Target, a YbhB/YbcL family Raf kinase inhibitor-like protein from Chloroflexota: MEISSGAFEPGGEIPLQYTCDGANLSPPLEWSGVPEGTQSMALLLDDPDSEPPGFVHWVVYNIPSTSEGLPEGVPAEGSLPDGTLQGTNDFALFVGEGETFPGGALINRMGYDGPCPGNPHGYIFALYALDTVLDLPAEATMAQVLEAMEGRILAQAELTGVYSPAR

Starting nanobody, numbered sequentially along the chain: QVQLVESGGGLVQPGGSLRLSCVDSRSSFIIYVPNWYRQAPGKERELVAALETLDDPEYADSVKGRFTISRDNAKNTVYLQMRDLKPEDTAVYYCNLKDVFDGEPTPWGQGTQVTVSS

A model of the two together, with the target as the first chain:
């Protein structure tokens, strides 16, 4: 199983439009080699360089097993038309509703919110193929998704990117 | 580099109220955990209040129920509302912002003096 983006190379710089300094759009993602018996997929984005490590930027789950990726600019909605769910990200812990990033985009607090570090950070897009559909509502946290996935992972893959803010 | 500016201090009677303000003069928005510290003469600087998350303020035991930390991100301003002030609250008060991503605090500002008469 592999995951990639048409927008940046593995370990490469995440383009400005996917960050808080730009449009705050989710990047396009593509994957392949999903195992037989996969019933759903999950995609988790965190910052291993945050203090404390693991600031959560994106929680996506119940992705259909027939899916081959996510488009650029996934809307900040808890439920998508294909049954994909999105969860709460860690911005919700620190920012109230209606606040905006420096680039002018709304801080979503659920769904995708892009890199916004003061120093260069790495980011990990982790894809999981699961033998079940998770019994969770929309807007679950990463912790709830991880707990529900325990013992259910058939395969995993990751894509890394970096963001070096100019500000 | 960015300089934090504390204001709102002054001379007040016991039982009085003050609201301290802390303004970050940076032009860019950055997500912070705000903290208030104080330093009385001859003492170490001590943590008074922290806003760990939007819903989880923490206070020193000596100020619980009397002080409230808050923030207004639209104004890049952090507040400390102080009520029922006591002579032992006399100190220079400092704000500090800790970046949620890097954990590094801002440099100390000049502070604002709070004096509670006895």
């Amino acid at each position: 199983m592999e995951i990639s983006s048409g927008a940046f190379e593995p370990g490469g710089e995440i383009p400005l439009q996917y960050t808080c300094d730009g449009a705050n759009l989710s990047p396009p993602l593509e994957w392949s080699g999903v195992p037989e018996g996969t019933q759903s997929m999950a995609l988790l984005l965190d910052d291993p360089d945050s203090e404390p490590p693991g600031f959560v930027h994106w929680v996506v789950y119940n992705i259909p097993s027939t899916s081959e990726g996510l488009p650029e600019g996934v809307p900040a909605e808890g439920s998508l038309p294909d049954g994909t769910l999105q969860g709460t990200n860690d911005f919700a812990l620190f920012v109230g509703e209606g606040e905006t990033f420096p680039g002018g985009a709304l801080i979503n607090r659920m769904g995708y919110d892009g890199p916004c570090p003061g120093n260069p950070h790495g980011y990990i897009f982790a894809l999981y193929a699961l033998d079940t559909v998770l019994d969770l509502p929309a807007e679950a946290t990463m912790a709830q998704v991880l707990e529900a996935m325990e013992g259910r992972i058939l395969a995993q893959a990751e894509l890394t990117g970096v963001y070096s803010p100019a500000r | 580099q960015v300089q934090l500016v504390e204001s709102g201090g002054g001379l007040v009677q016991p039982g009085g109220s003050l609201r301290l303000s802390c303004v970050d003069s940076r032009s860019s928005f950055i997500i912070y955990v705000p903290n208030w510290y104080r330093q009385a003469p001859g003492k170490e600087r001590e943590l008074v209040a922290a806003l760990e998350t939007l819903d989880d303020p923490e206070y020193a035991d000596s100020v619980k129920g009397r002080f409230t930390i808050s923030r207004d991100n639209a104004k890049n301003t952090v507040y400390l509302q102080m009520r029922d002030l006591k002579p032992e609250d006399t100190a220079v008060y400092y704000c500090n912002l800790k970046d949620v991503f890097d954990g590094e605090p801002t440099p100390w500002g000049q502070g604002t003096q709070v004096t509670v008469s006895s």

Every structure and every effect on binding here is a computational prediction, not a measurement.

## Trial 1

Binding is evaluated for the binder mutations S28->V and D102->Y, which are predicted to hurt it. In CDR3, D102 hydrogen bonds to target N119 and H121 and to the backbone of G118 and N119. Tyrosine only grazes these residues. Position 28 has no stable contact in either form, so the lost polar bonds are the likelier cause. The starting design remains the incumbent.

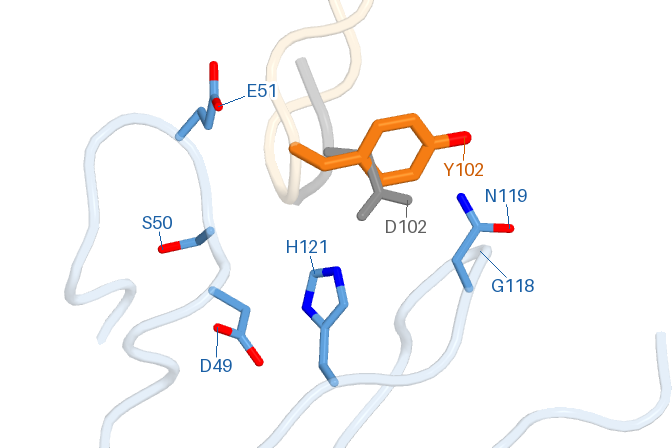
D102->Y, with the old side chain gray, the new one orange, and target residues including G118, N119 and H121 blue. These views use one predicted model apiece and draw its polar contacts as dashes; a bond that most other predictions lack is treated as absent in the text.

## Trial 2

Honestly, the F29->K, T53->S and L54->Y mutant looks like a step backward in the prediction. In CDR1, F29 rests against target P102 and I107, packing that lysine largely gives up. In CDR2, S53 only brushes target L93, while Y54 keeps the backbone hydrogen bond to L93 but shifts its packing toward G96. Reduced hydrophobic contact in either loop could be responsible.

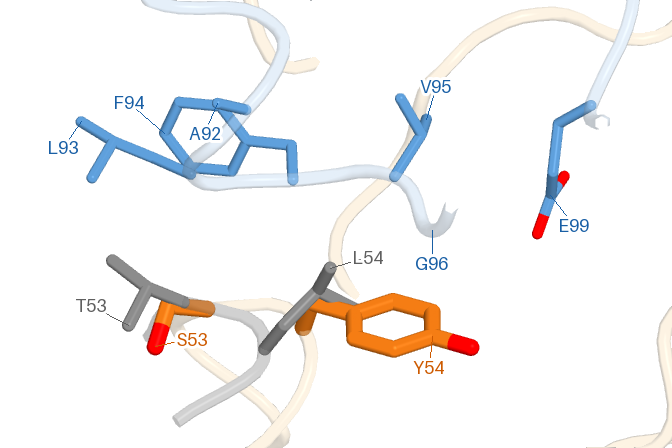
L54->Y and T53->S beside target L93, F94, V95 and G96.

## Trial 3

For D99->E with F101->G, predicted binding to the target is much lower. Binder F101 lies against target F55, F91, C116 and P117, and its backbone hydrogen bonds to that of E51, whereas binder D99 only skims target G118. The mutant cannot be placed reliably. Losing the ring and loosening CDR3 with glycine is the more plausible explanation.

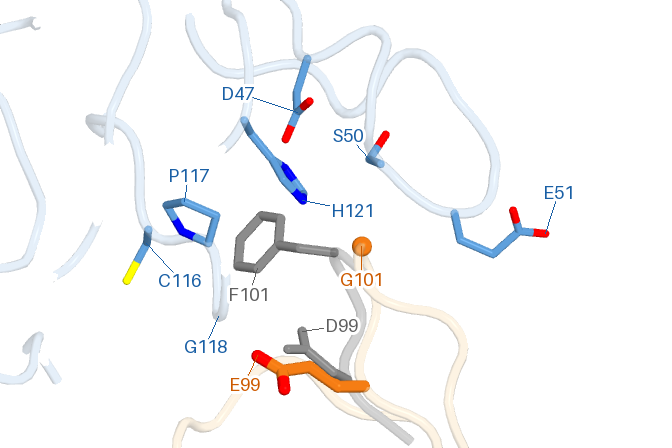
F101->G and D99->E near target E51, C116, P117 and G118.

## Trial 4

Binding is evaluated for D99->S and D102->T, which are predicted to hurt it badly. No dependable complex emerges, even with binder F101 intact. Threonine lacks the carboxylate that D102 offers to target N119 and H121, which may explain the loss. D99 makes little contact, but it could help shape CDR3.

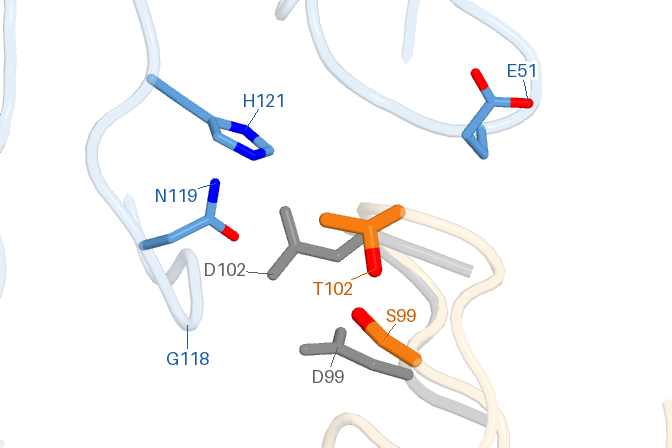
D102->T and D99->S with target G118, N119 and H121.

## Trial 5

The S28->E and F101->R mutant looks like a step backward in modelled binding. Position 28 stays unengaged. Arginine keeps contact with target P117 and hydrogen bonds to the C116 backbone, but loses F55, F91 and the E51 backbone bond, and puts positive charge near target R167. Binder I31 and D102 also shed contacts. This largely nonpolar patch seems to suit a neutral ring better than a cation.

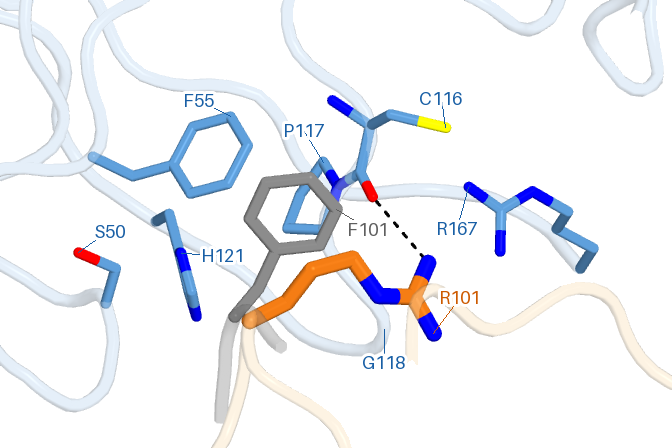
F101->R among target F55, C116, P117 and R167.

## Trial 6

For I30->D with V100->D, computed binding is far lower. V100 normally sits against target F94, while I30 has no lasting target contact. The mutant has no trustworthy placement to inspect, but burying a carboxylate against a phenyl ring is generally costly. An added effect on CDR1 from position 30 cannot be excluded.

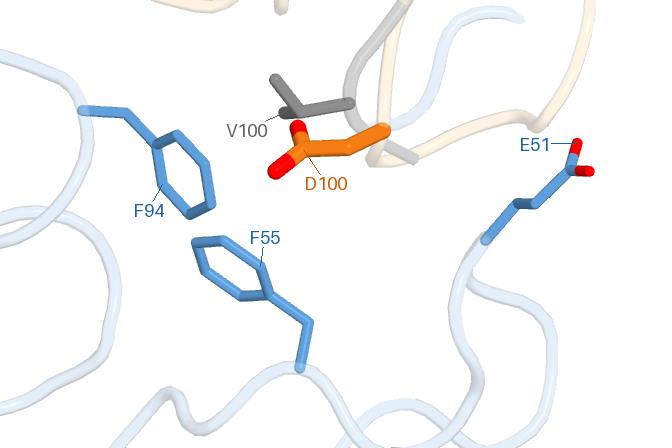
V100->D beside target E51, F55 and F94.

## Trial 7

Binding is evaluated for I30->L, F101->W and D102->M, which together are expected to hurt it severely. The prediction settles on no convincing arrangement. Tryptophan may be too large for the space by target F55 and F91, and methionine cannot reproduce the aspartate's hydrogen bonds. Neither effect can be separated from the change at position 30.

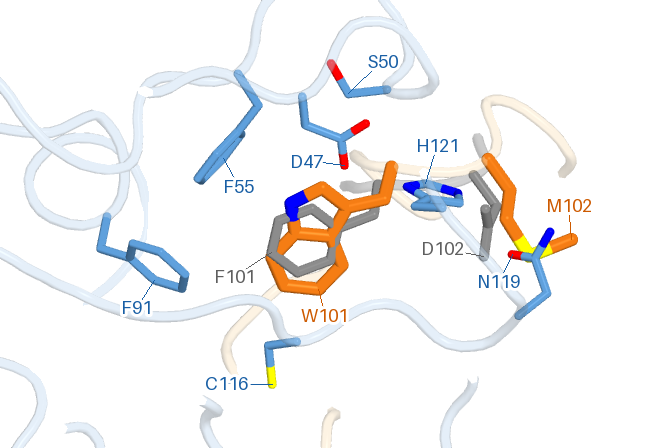
F101->W and D102->M with target F55, F91, N119 and H121.

## Trial 8

Honestly, the F29->S, T53->N and G103->L mutant looks like a predicted setback. S29 loses the packing against target P102 and I107, while N53 still meets L93. CDR3 rearranges around target E51: L103 leans on it, binder K98 forms a salt bridge with it, and the backbone bond passes from binder F101 to V100. Binder I31 and D102 lose some packing. The new contacts apparently do not repay the disruption.

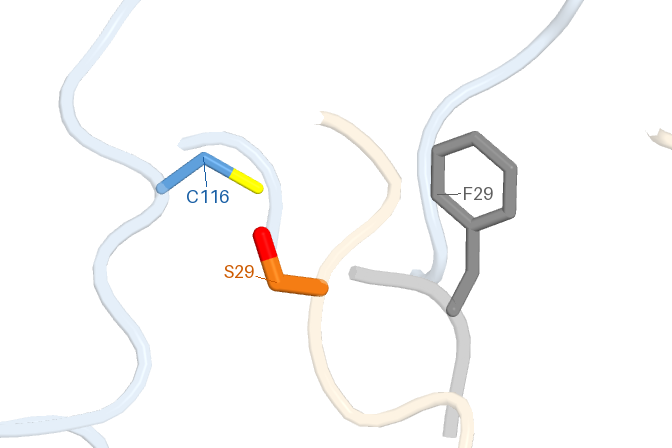
F29->S with target C116, the old binder overlaid on the new pose.

## Trial 9

For E52->D with F101->G, predicted binding drops sharply. Binder E52 only brushes target F94, so shortening it removes little direct contact. As in trial 3, a glycine at 101 comes with no reliable complex. The same result with a different partner mutation strengthens the inference that the phenylalanine anchors CDR3.

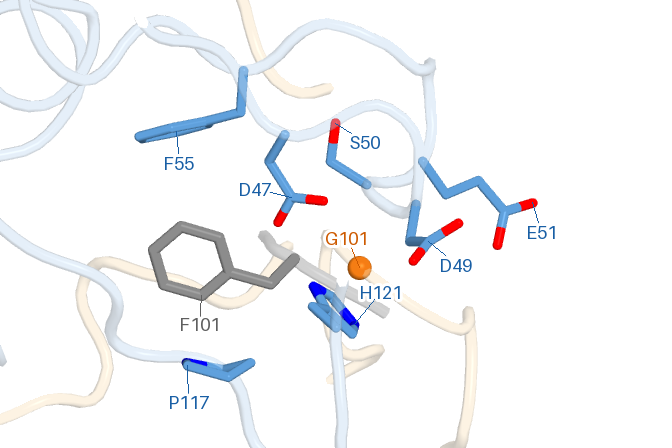
F101->G near target E51, F55 and P117.

## Trial 10

Binding is evaluated for F29->A and L54->A, which hurt it in the prediction. A54 retains the backbone bond to target L93 and contact with F94 and V95, but neither it nor binder T53 now packs against L93. A29 leaves target P102 and I107, although binder I30 picks up P102. Thinner coverage of L93, also seen in trial 2, may be the cost.

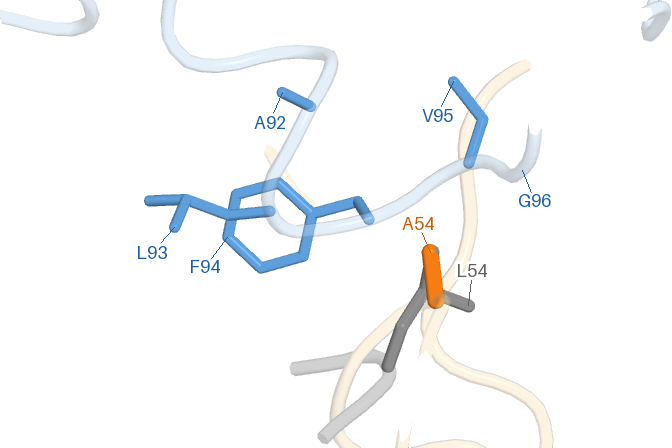
L54->A alongside target L93, F94 and V95.

## Trial 11

The I30->A, T53->I and D99->H mutant looks like a large step backward in computed binding. Of the original residues, only T53 makes firm contact, with target L93. The mutant's position is too uncertain to interpret, and the old contacts do not explain so large a loss.

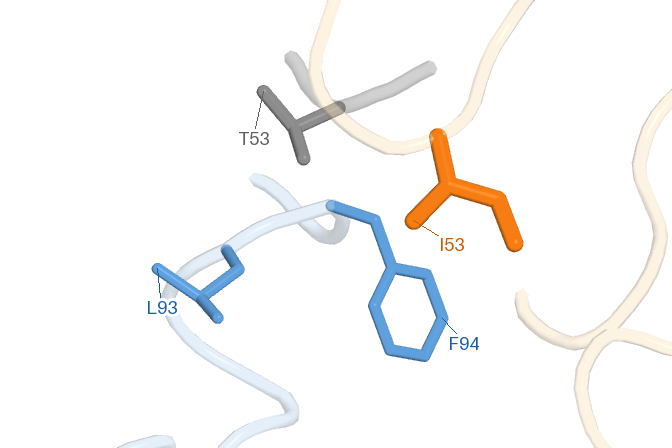
T53->I next to target L93 and F94.

## Trial 12

For S28->D, F29->Y and D99->L, modelled binding to the target is lower. Tyrosine adds only a hydroxyl, yet it does not hold the contacts F29 makes with target P102 and I107. D28 merely grazes P102, L99 finds no steady partner, and binder I31 loses target V95. A shift in CDR1 is one possible reading, though no single mutation is isolated.

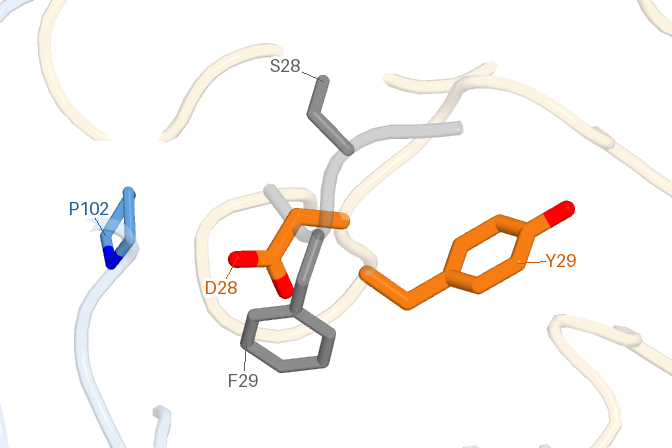
F29->Y and S28->D with target P102, the old binder superimposed on the new pose.

## Trial 13

Binding is evaluated for I30->Q and T53->L, which are predicted to hurt it greatly. No credible docking results. Leucine may crowd the place where T53 meets target L93. Alternatively, I30 may support the CDR1 conformation without touching the target, since every variant replacing it so far fares very poorly.

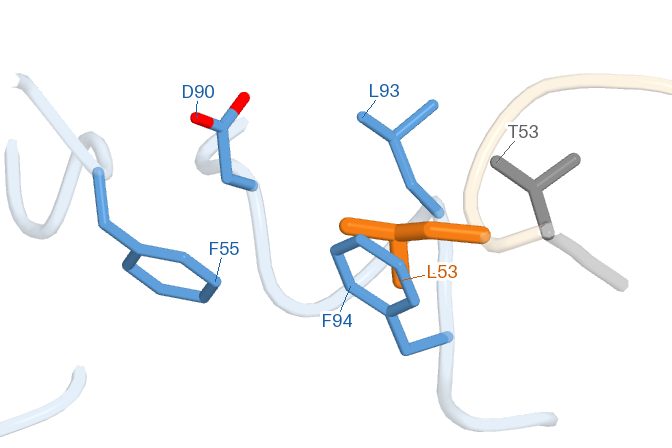
T53->L near target D90, L93 and F94, the variant overlaid on the earlier design's pose.

## Trial 14

Honestly, the S28->F, F29->L and V33->T mutant looks like a wash in the prediction. L29 gives up target P102 and I107, T33 gives up F94, and F28 only flicks past R167. The contacts of F29 and V33 therefore seem dispensable, unless F28 compensates. That argues against blaming earlier losses on F29 packing alone. The starting design is still the incumbent.

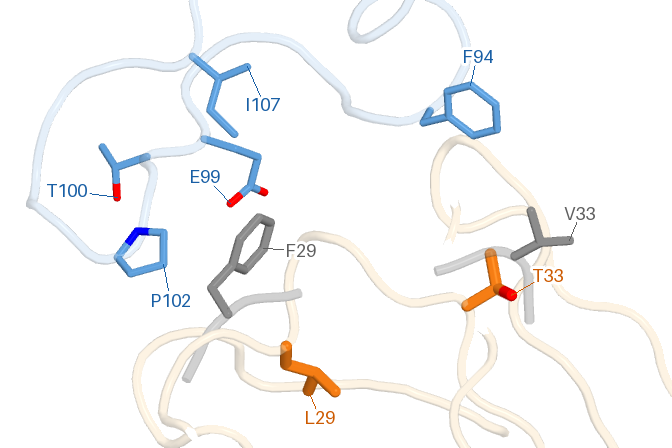
F29->L and V33->T with target F94, P102 and I107.

## Trial 15

For I31->F with V100->I, predicted binding to the target is higher. I31 touches target F91, F94 and V95. The larger ring leaves F94, keeps the others and reaches the target's F101, P102, I107 and C116. I100 holds target F94 and adds F55.

Fuller hydrophobic packing apparently outweighs the loss of binder F29's contact with P102 and of D102's bonds to the target backbone. The credit cannot be divided, and both mutations carry forward in the new incumbent.

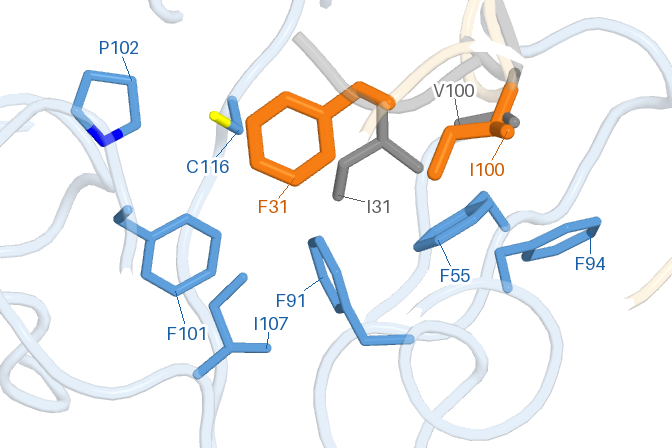
I31->F and V100->I among target F55, F91, F94, F101 and I107.

## Trial 16

Binding is evaluated for I30->W and T53->Y on the new incumbent, and they are predicted to hurt it substantially. Binder I30 now touches target E99, and tryptophan adds V95 and I107. Y53 adds target F94 to the existing L93 contact. However, binder F31 loses V95. The bulky rings may crowd an already filled surface, though the contacts do not account for the size of the drop. Neither mutation is kept.

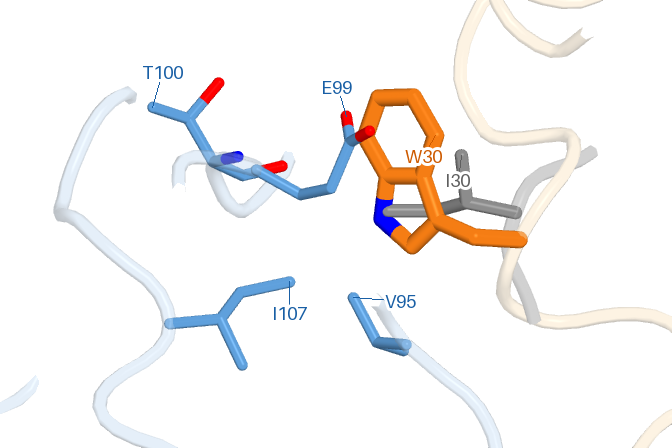
I30->W beside target V95, E99 and I107.

## Trial 17

The F29->L, E52->P and L54->I mutant looks like an improvement in predicted binding. In the incumbent, L54 lies against target F94, V95 and G96. Isoleucine trades G96 for L93 and keeps the backbone bond to L93, while binder I30 gains target V95. Position 29 has no stable contact before or after, and position 52 only skims target F94 in both forms.

Better coverage of L93 may help, as may stiffening CDR2 with proline or removing a charge near F94. All three mutations carry forward.

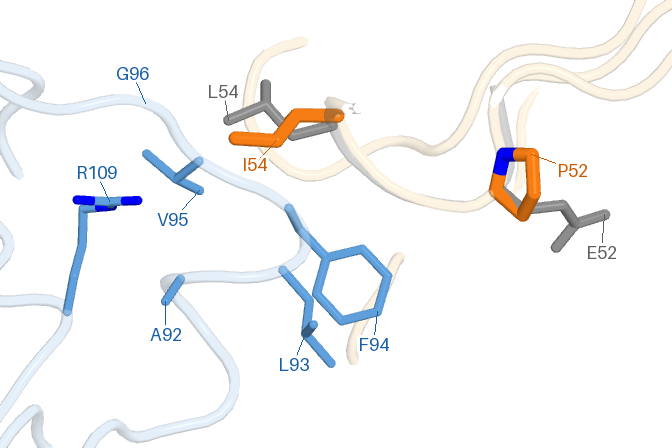
L54->I and E52->P alongside target L93, F94, V95 and G96.

## The final design

The best design overall comes from trial 17 and carries F29->L, I31->F, E52->P, L54->I and V100->I: QVQLVESGGGLVQPGGSLRLSCVDSRSSLIFYVPNWYRQAPGKERELVAALPTIDDPEYADSVKGRFTISRDNAKNTVYLQMRDLKPEDTAVYYCNLKDIFDGEPTPWGQGTQVTVSS

Its predicted binding is far better than that of the start, and its interface is modelled with moderate confidence.

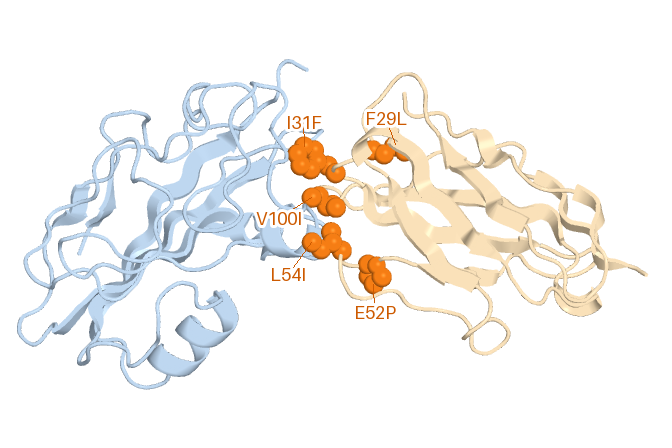
The whole final complex, with the target pale blue, the binder pale orange and side chains that differ from the start as orange spheres.

## What this target wants

The predictions favor closely fitted hydrophobic side chains over target F55, F91, F94 and V95. Binder F31 and F101 supply aromatic rings that both meet F91 and C116, while I100 spans F55 and F94. In CDR2, they favor a branched aliphatic residue at 54 covering target L93 through V95, with a compact threonine at 53. Proline is accommodated at 52.

Polar contacts border this core. Binder positions 54 and 101 make backbone bonds to target L93 and E51 respectively, and framework N73 hydrogen bonds to target E99. Aspartate appears best at 102, facing target N119 and H121. Binder positions 28, 29 and 33 seem more forgiving.

The predictions disfavor glycine, arginine or tryptophan at binder 101, aspartate at 100, and replacing D102. Every variant that changes I30, T53 or D99 also loses ground, even when larger side chains add contacts. Because all mutations come in combinations, these preferences for individual positions remain inferences.